User: A tyrosine on a strand stands out in this site on the GCN5-related N-acetyltransferase from Puniceispirillum. How does a nanobody meet it?

Target: MTEITTKRLILRQATSRDKSTLVREIGAWDVARWLTRVPYPYTEHHADEFLHIIKDQPFNINIFRQHKLIGGVVLTTDADTQSYELGYWLGASHWGHGYATEAARAFLDIVQKTLDATYIKASYITGNEASAHVLNKLGFQETGTEETYCLPRKKMVTCVTLRLATNI

Starting nanobody: EVQLVESGGGLVQAGESLRLSCAASGSIANFSFLGWYRQPPGKQREGVAAIASDDSTDYAESVKGRFAISKANAKNTVYLQMNSLRPEDTAVYYCKVLKGFRDYWGQGTQVTVSS

This is the structural model for those sequences.
């Protein structure tokens, strides 16, 4: 795992020292309701599973500001080995400062140099204007919509789907 | 690693019923949710039905009242009962599970509804 430094942020993997902050930040409803794969209520057991899983996932890292965990950024694979999906989140008190764009841009710059992928996918639940702006700033282009299950809401939701061409 | 095998697809007449099954290689009690998705000809894959670990369910609007998802933990199997089928329900149907933060997909089963 590579530590990534930006103007204001450090991107690195969380450890057990960050567990209580992780539970509090991702487990807030205002955050979790926008994340389709995050369990809710988010418990310490879920955080322990996360901390275990990331040991073998070098592209599943967290965003730190002034030594405090404020969010996460991840690149996951699907069954198609030529595609990856970007996911990211920030704790609600850290919104509105450009941290998501700063983190995701630095992360993508590094992973694109490391990966042989044709494009990177992303999606956001309709109504998530902040995520739409971040993805547009990063150069993602909309490809359509899909219905998917949102675990925190326990409902089918409509997501906007997007792609970013790689090798730039 | 999770392996999923769908079965029960086929050709049926409009208005008829069909039951899909998805057998999982491990205990489904540990999954965050299980769901059915479908890909109509020439279109993107879309969610159809989901069942969470607490047995709560939800459905796409296009299938509410016609489709029912269920699971049998003892058989590690999730089901989709499809009633009052319409030609627009024609698609490849995929089983999906969420374990941890990862999605796992089956290879799909074809459902064709003739008018």
């Amino acid at each position: 795992m590579t530590e990534i430094t930006t103007k204001r942020l450090i991107l690195r993997q969380a450890t057990s020292r960050d567990k209580s902050t992780l539970v509090r930040e991702i487990g807030a409803w205002d955050v979790a309701r926008w994340l389709t794969r995050v369990p809710y209520p988010y418990t310490e057991h879920h955080a322990d599973e996360f901390l275990h899983i990331i040991k073998d996932q070098p592209f599943n890292i967290n965003i730190f500001r002034q030594h405090k965990l404020i969010g996460g950024v991840v690149l996951t694979t699907d069954a198609d080995t030529q595609s990856y999906e970007l996911g990211y989140w920030l704790g609600a008190s850290h919104w509105g400062h450009g941290y998501a764009t700063e983190a995701a841009r630095a992360f993508l710059d590094i992973v694109q140099k490391t990966l042989d992928a044709t494009y990177i996918k992303a999606s956001y639940i309709t109504g998530n204007e902040a995520s739409a702006h971040v993805l547009n700033k990063l150069g993602f282009q909309e490809t359509g919509t899909e219905e998917t299950y949102c675990l925190p809401r326990k409902k089918m939701v409509t997501c906007v789907t997007l792609r970013l061409a790689t090798n730039i | 690693e999770v392996q999923l095998v769908e079965s029960g697809g086929g050709l049926v007449q409009a208005g008829e019923s069909l039951r899909l099954s998805c057998a999982a290689s491990g205990s489904i009690a540990n999954f965050s949710f299980l769901g059915w998705y479908r890909q109509p000809p020439g279109k993107q894959r879309e969610g159809v039905a989901a069942i969470a670990s607490d047995d709560s369910t939800d459905y796409a609007e296009s299938v509410k009242g016609r489709f029912a998802i269920s699971k049998a933990n003892a058989k590690n199997t999730v089901y989709l009962q499809m009633n009052s089928l319409r030609p627009e329900d024609t698609a490849v149907y995929y089983c999906k599970v969420l374990k941890g933060f990862r999605d796992y997909w089956g290879q799909g089963t074809q459902v064709t509804v003739s008018s």

Expert: That tyrosine, target Tyr149, lies against binder Phe33 and Ala50, while CDR3 reaches target Arg37 and Phe50. Numbering is sequential along each chain, not by antibody convention. All structures and binding outcomes here are computed rather than measured. Each trial alters the template, the best design so far.

User: Does S32N, in CDR1, enhance binding to the target?

Expert: No, predicted binding is unaltered. Binder Ser32 grazes target Leu151, and the longer asparagine rests against it without evident benefit. The template stays.

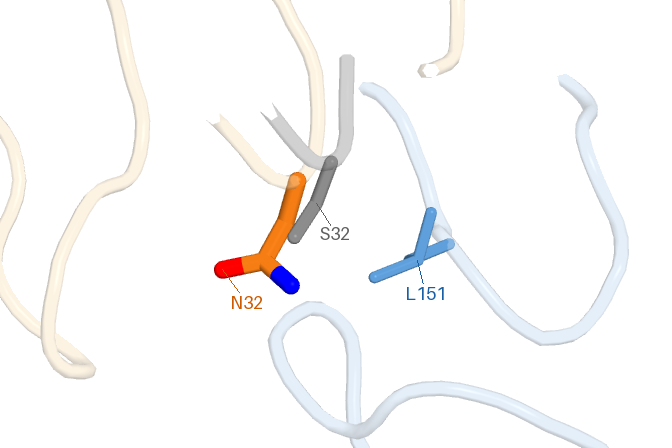
S32N beside target Leu151, with the old side chain gray, the new one orange and the target blue. Throughout, dashed lines are the polar contacts of just the one model drawn; the description keeps to bonds found in a majority of the models.

User: Would you expect D58E, in CDR2, to destabilise the complex?

Expert: Yes, it is likely destabilised. Binder Asp58 lies against target Lys155 and hydrogen-bonds to the Met156 backbone. Glutamate touches target Tyr149 and Lys155 but loses that bond, perhaps because its extra carbon carries the carboxylate too far. Aspartate stays.

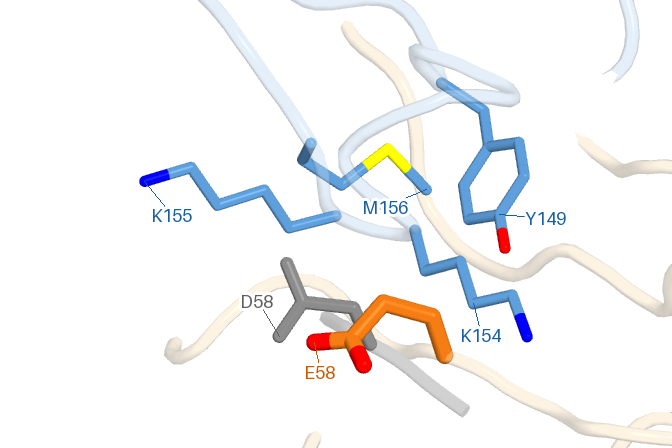
D58E with target Tyr149, Lys155 and Met156.

User: Which direction does predicted affinity move with G100A, in CDR3?

Expert: Upward, by prediction, so the swap joins the template. Both residues only brush target Ile53, but neighbouring binder Phe101 now settles against it. Alanine, being less flexible, may steady the loop.

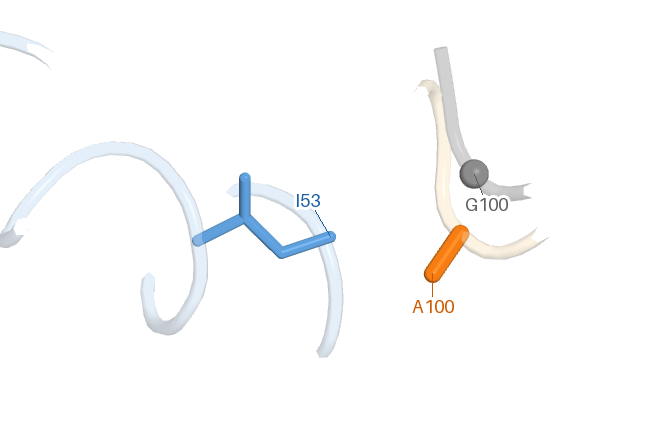
G100A beside target Ile53.

User: Is the variant with F33Y, in CDR1, predicted to bind weaker than the template, or stronger?

Expert: Stronger, by prediction, and it is carried forward. The phenylalanine contacts target Tyr149 and Leu151, whereas the tyrosine here keeps only Tyr149. Its hydroxyl shows no bond to the target, so the contacts leave the gain unexplained.

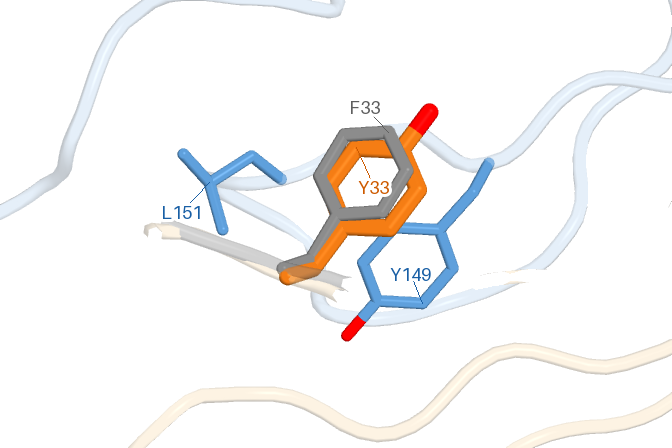
F33Y with target Tyr149 and Leu151.

User: Characterise the effect of D54T/A100L/F101L, spanning CDR2 and CDR3.

Expert: Unfavourable: predicted binding suffers, and the template stands. Binder Asp54 loses its salt bridge to target Lys154. Binder Phe101 nestles among target Pro39, Tyr42, His46, Glu49, Phe50 and Ile53, but leucine retains only Ile53. Binder Leu100 gains contact with that isoleucine, and binder Gln44 bonds to the target Thr145 backbone. Losing the broad ring may outweigh these gains, though this trial cannot separate the swaps.

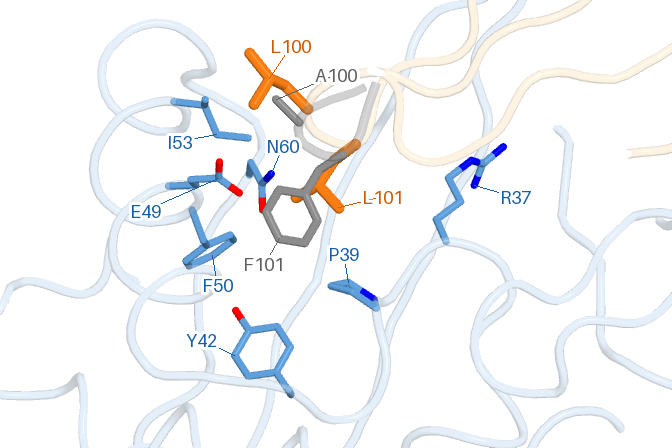
A100L/F101L with target Pro39, Tyr42, Phe50 and Ile53.

User: Does S32N enhance binding on the current template?

Expert: No, modelled binding is again unaltered. Asparagine sits more snugly against target Leu151 than serine does, but the swap is not kept.

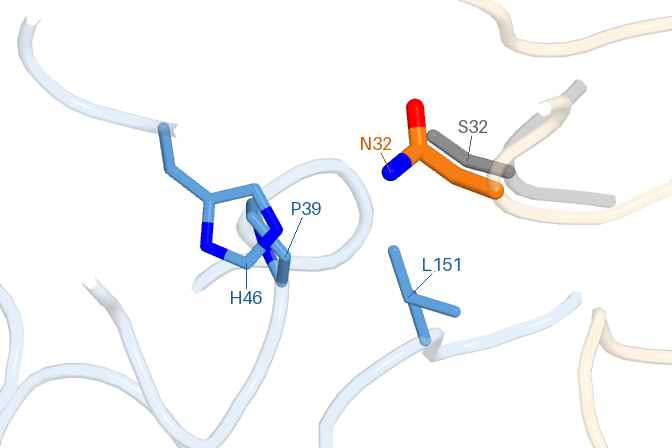
S32N with target Pro39, His46 and Leu151.

User: Would you expect R102V, in CDR3, to destabilise the complex?

Expert: No, stability likely stays the same. Arginine skims target Gln57, and valine skims Gln57 and Arg37, so the positive charge seems to contribute little. The template is unchanged.

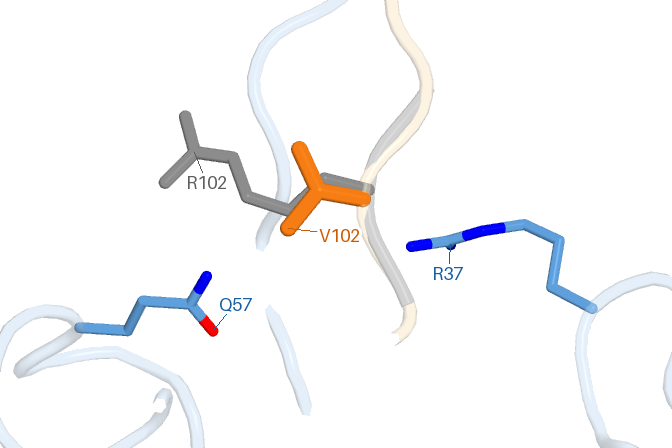
R102V with target Arg37 and Gln57.

User: Which way does modelled affinity move with Y33A/A50R/D58S, across CDR1 and CDR2?

Expert: Sharply downward in the prediction, so none is kept. In the template, binder Tyr33 and Ala50 touch target Tyr149, and binder Asp58 bonds to the target Met156 backbone. The variant cannot be placed reliably, leaving its contacts unknown. Removing a ring, adding a bulky charge and shortening a bonding side chain could each contribute.

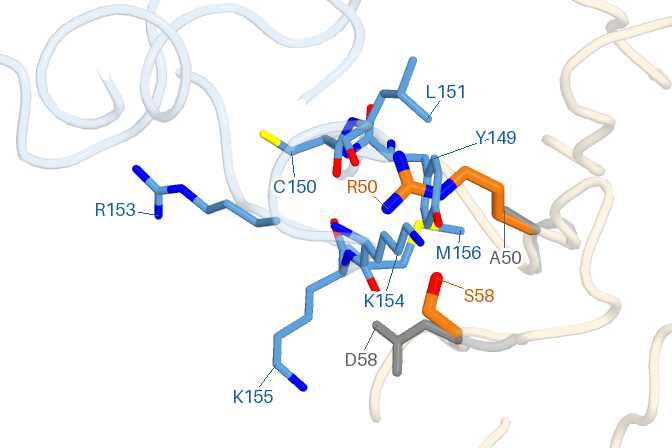
A50R/D58S, with the variant laid onto the earlier design's pose, near target Tyr149, Lys155 and Met156.

User: Is the S32N/F101Y/R102V variant expected to bind weaker than the template, or stronger?

Expert: Stronger, as modelled, and all three swaps enter the template. Binder Tyr101 keeps most of phenylalanine's packing and adds hydrogen bonds to target Tyr42 and the His46 backbone. Binder Asn32 rests on target Leu151, binder Ala100 now meets target Glu49, and binder Val102 hardly reaches target Gln57. Since S32N and R102V are each neutral alone, the new hydroxyl is a plausible cause, but F101Y is not isolated.

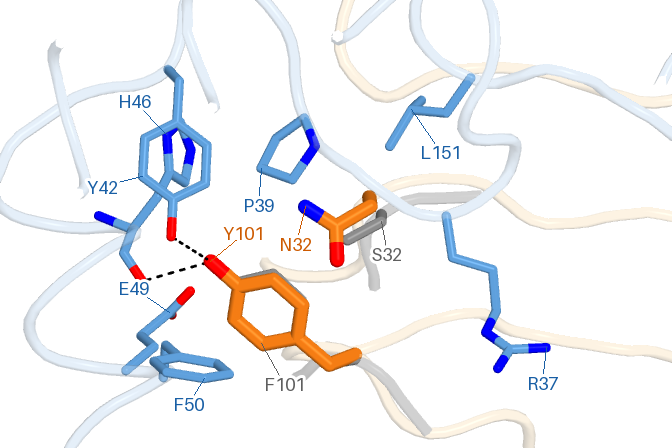
S32N/F101Y with target Tyr42, His46, Phe50 and Leu151.

User: Characterise the effect of N32T.

Expert: Unfavourable: binding is expected to suffer, so asparagine stays. Threonine still contacts target Leu151, but binder Ala100 loses target Glu49, while binder Tyr101 gains a backbone hydrogen bond to target Arg37. The branched side chain may shift how the loops sit.

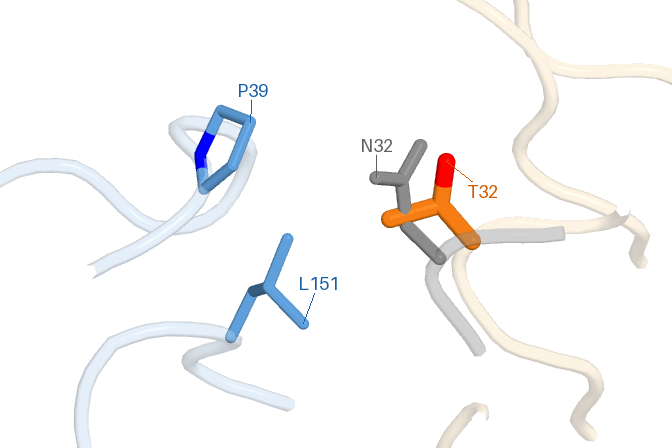
N32T with target Pro39 and Leu151.

User: Does D58P enhance binding?

Expert: No, it greatly reduces predicted binding and is dropped. Proline touches target Tyr149 but gives up Lys155 and the Met156 backbone bond, which its side chain cannot make. It may also distort the binder's strand. A new bond from binder Gln44 to the target Thr143 backbone and packing of binder Asp103 against target Arg37 do not compensate.

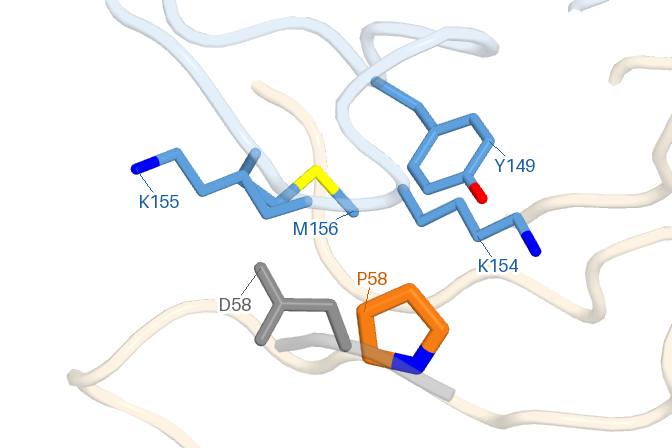
D58P with target Tyr149, Lys155 and Met156.

User: Would you expect S56Y, in CDR2, to destabilise the complex?

Expert: No, stability likely holds level. Serine lightly touches target Tyr149 and Lys154, while tyrosine leans on Lys154. Contact with a flexible lysine may be worth little, and the template keeps serine.

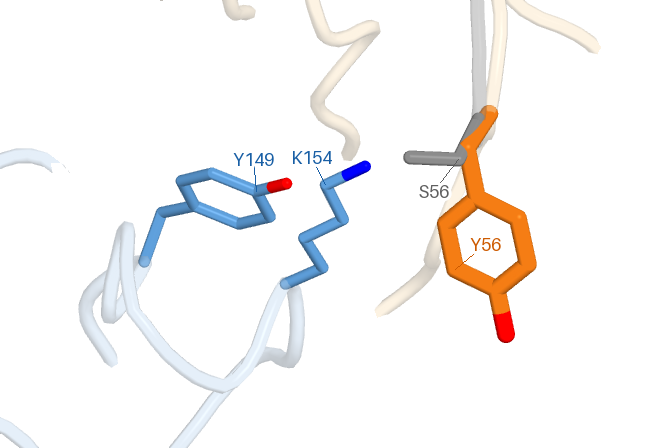
S56Y with target Tyr149 and Lys154.

User: Which direction does predicted affinity move with Y33F/S56E/Y101F?

Expert: Downward, as computed, so the template stands. Binder Phe33 retains target Tyr149 and Leu151, and binder Glu56 meets target Lys154. Binder Phe101, however, loses tyrosine's hydrogen bonds and packing and merely grazes target Arg37, while binder Ala100 loses target Glu49. The hydroxyl may help seat the ring, but phenylalanine occupies that pocket in earlier templates, so the other swaps may share responsibility.

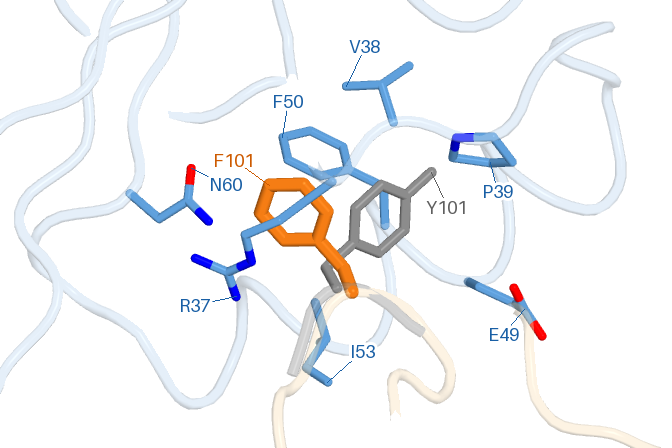
Y101F with target Arg37, Pro39, Glu49 and Phe50.

User: Is the D54S variant predicted to bind weaker than the template, or stronger?

Expert: Probably neither; the two are modelled as roughly equal. The salt bridge to target Lys154 gives way to a faint touch, perhaps at little cost because water competes for such charges. Aspartate remains.

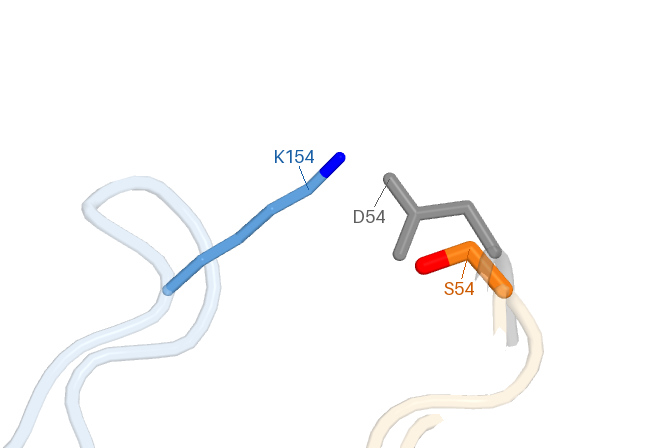
D54S beside target Lys154.

User: Characterise the effect of D103S, in CDR3.

Expert: Neutral: predicted binding is unaltered. Aspartate forms a salt bridge with target Arg37, which serine scarcely reaches. This charge pair also looks dispensable, though the template keeps it.

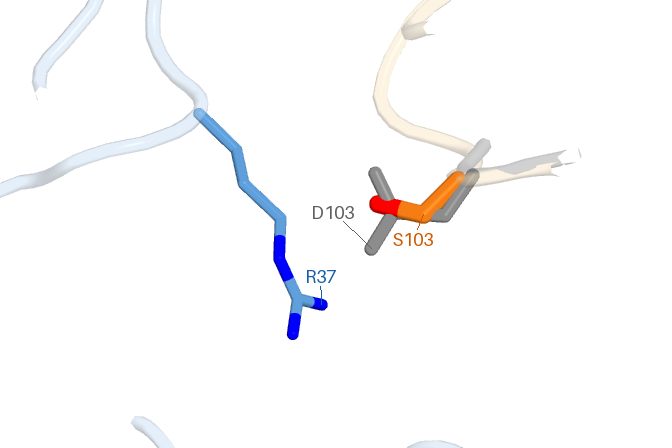
D103S beside target Arg37.

User: Does V102I enhance binding?

Expert: No, modelled binding is about the same. Both side chains only brush target Gln57, so the extra carbon apparently finds nothing to fill. Valine stays.

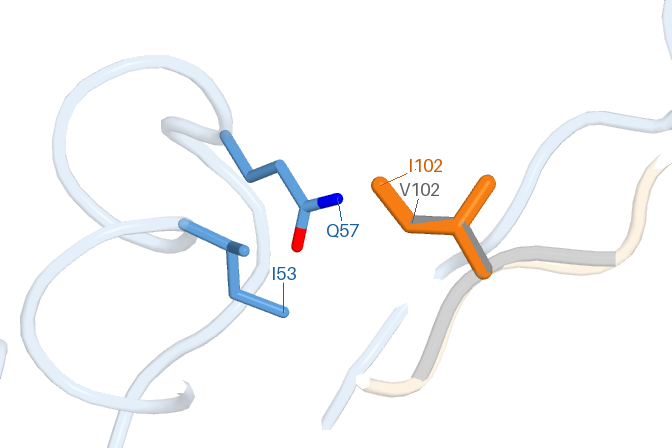
V102I with target Ile53 and Gln57.

User: Would you expect A50K, in CDR2, to destabilise the complex?

Expert: Yes, it is likely severely destabilised, and alanine stays. Its methyl group fits against target Tyr149, whereas the lysine variant has no dependable docked arrangement. A long, charged side chain probably lacks room here, consistent with the trial containing A50R.

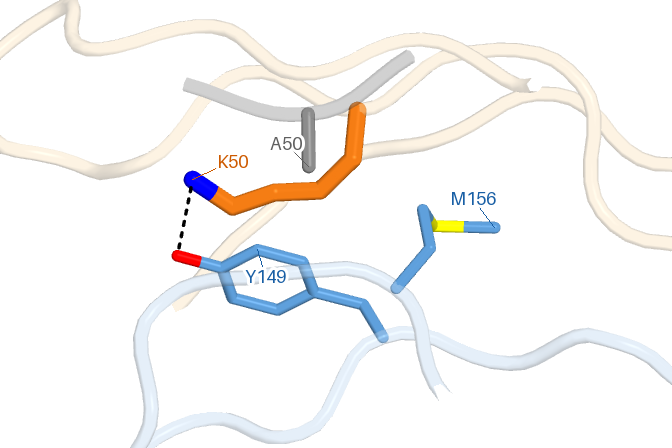
A50K with target Tyr149 and Met156.

User: Which design comes out best overall?

Expert: The one carrying S32N/F33Y/G100A/F101Y/R102V. It is predicted to bind far better than the start, with a confidently modelled interface.

Its sequence: EVQLVESGGGLVQAGESLRLSCAASGSIANFNYLGWYRQPPGKQREGVAAIASDDSTDYAESVKGRFAISKANAKNTVYLQMNSLRPEDTAVYYCKVLKAYVDYWGQGTQVTVSS

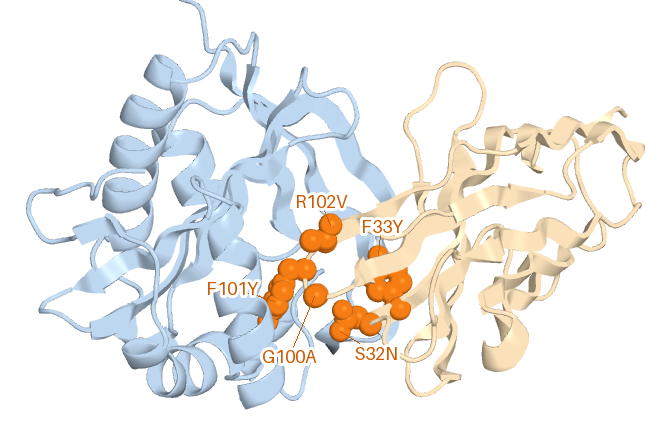
The whole final complex, with the target pale blue, the binder pale orange and side chains that differ from the start as orange spheres.

User: What does this target want from a binder?

Expert: The predictions favour a grip on two patches. Around target Tyr149, they prefer tyrosine at binder position 33, a small alanine at 50, and aspartate at 58 to reach the target Met156 backbone. The binder's framework adds hydrogen bonds, from Tyr37 to target Thr148 and Tyr149 and from Gly47 to target Glu147, though neither position is varied.

At the helix and loop around target Tyr42 and Phe50, they favour an aromatic ring at binder position 101, apparently best as a hydrogen-bonding tyrosine, with alanine rather than glycine at 100.

Binder positions 54, 56, 102 and 103 tolerate the single swaps tried, even those removing a salt bridge. The predictions argue against long, positively charged residues at binder position 50, glutamate or proline at 58, threonine at 32 and, less certainly, losing the ring at 101.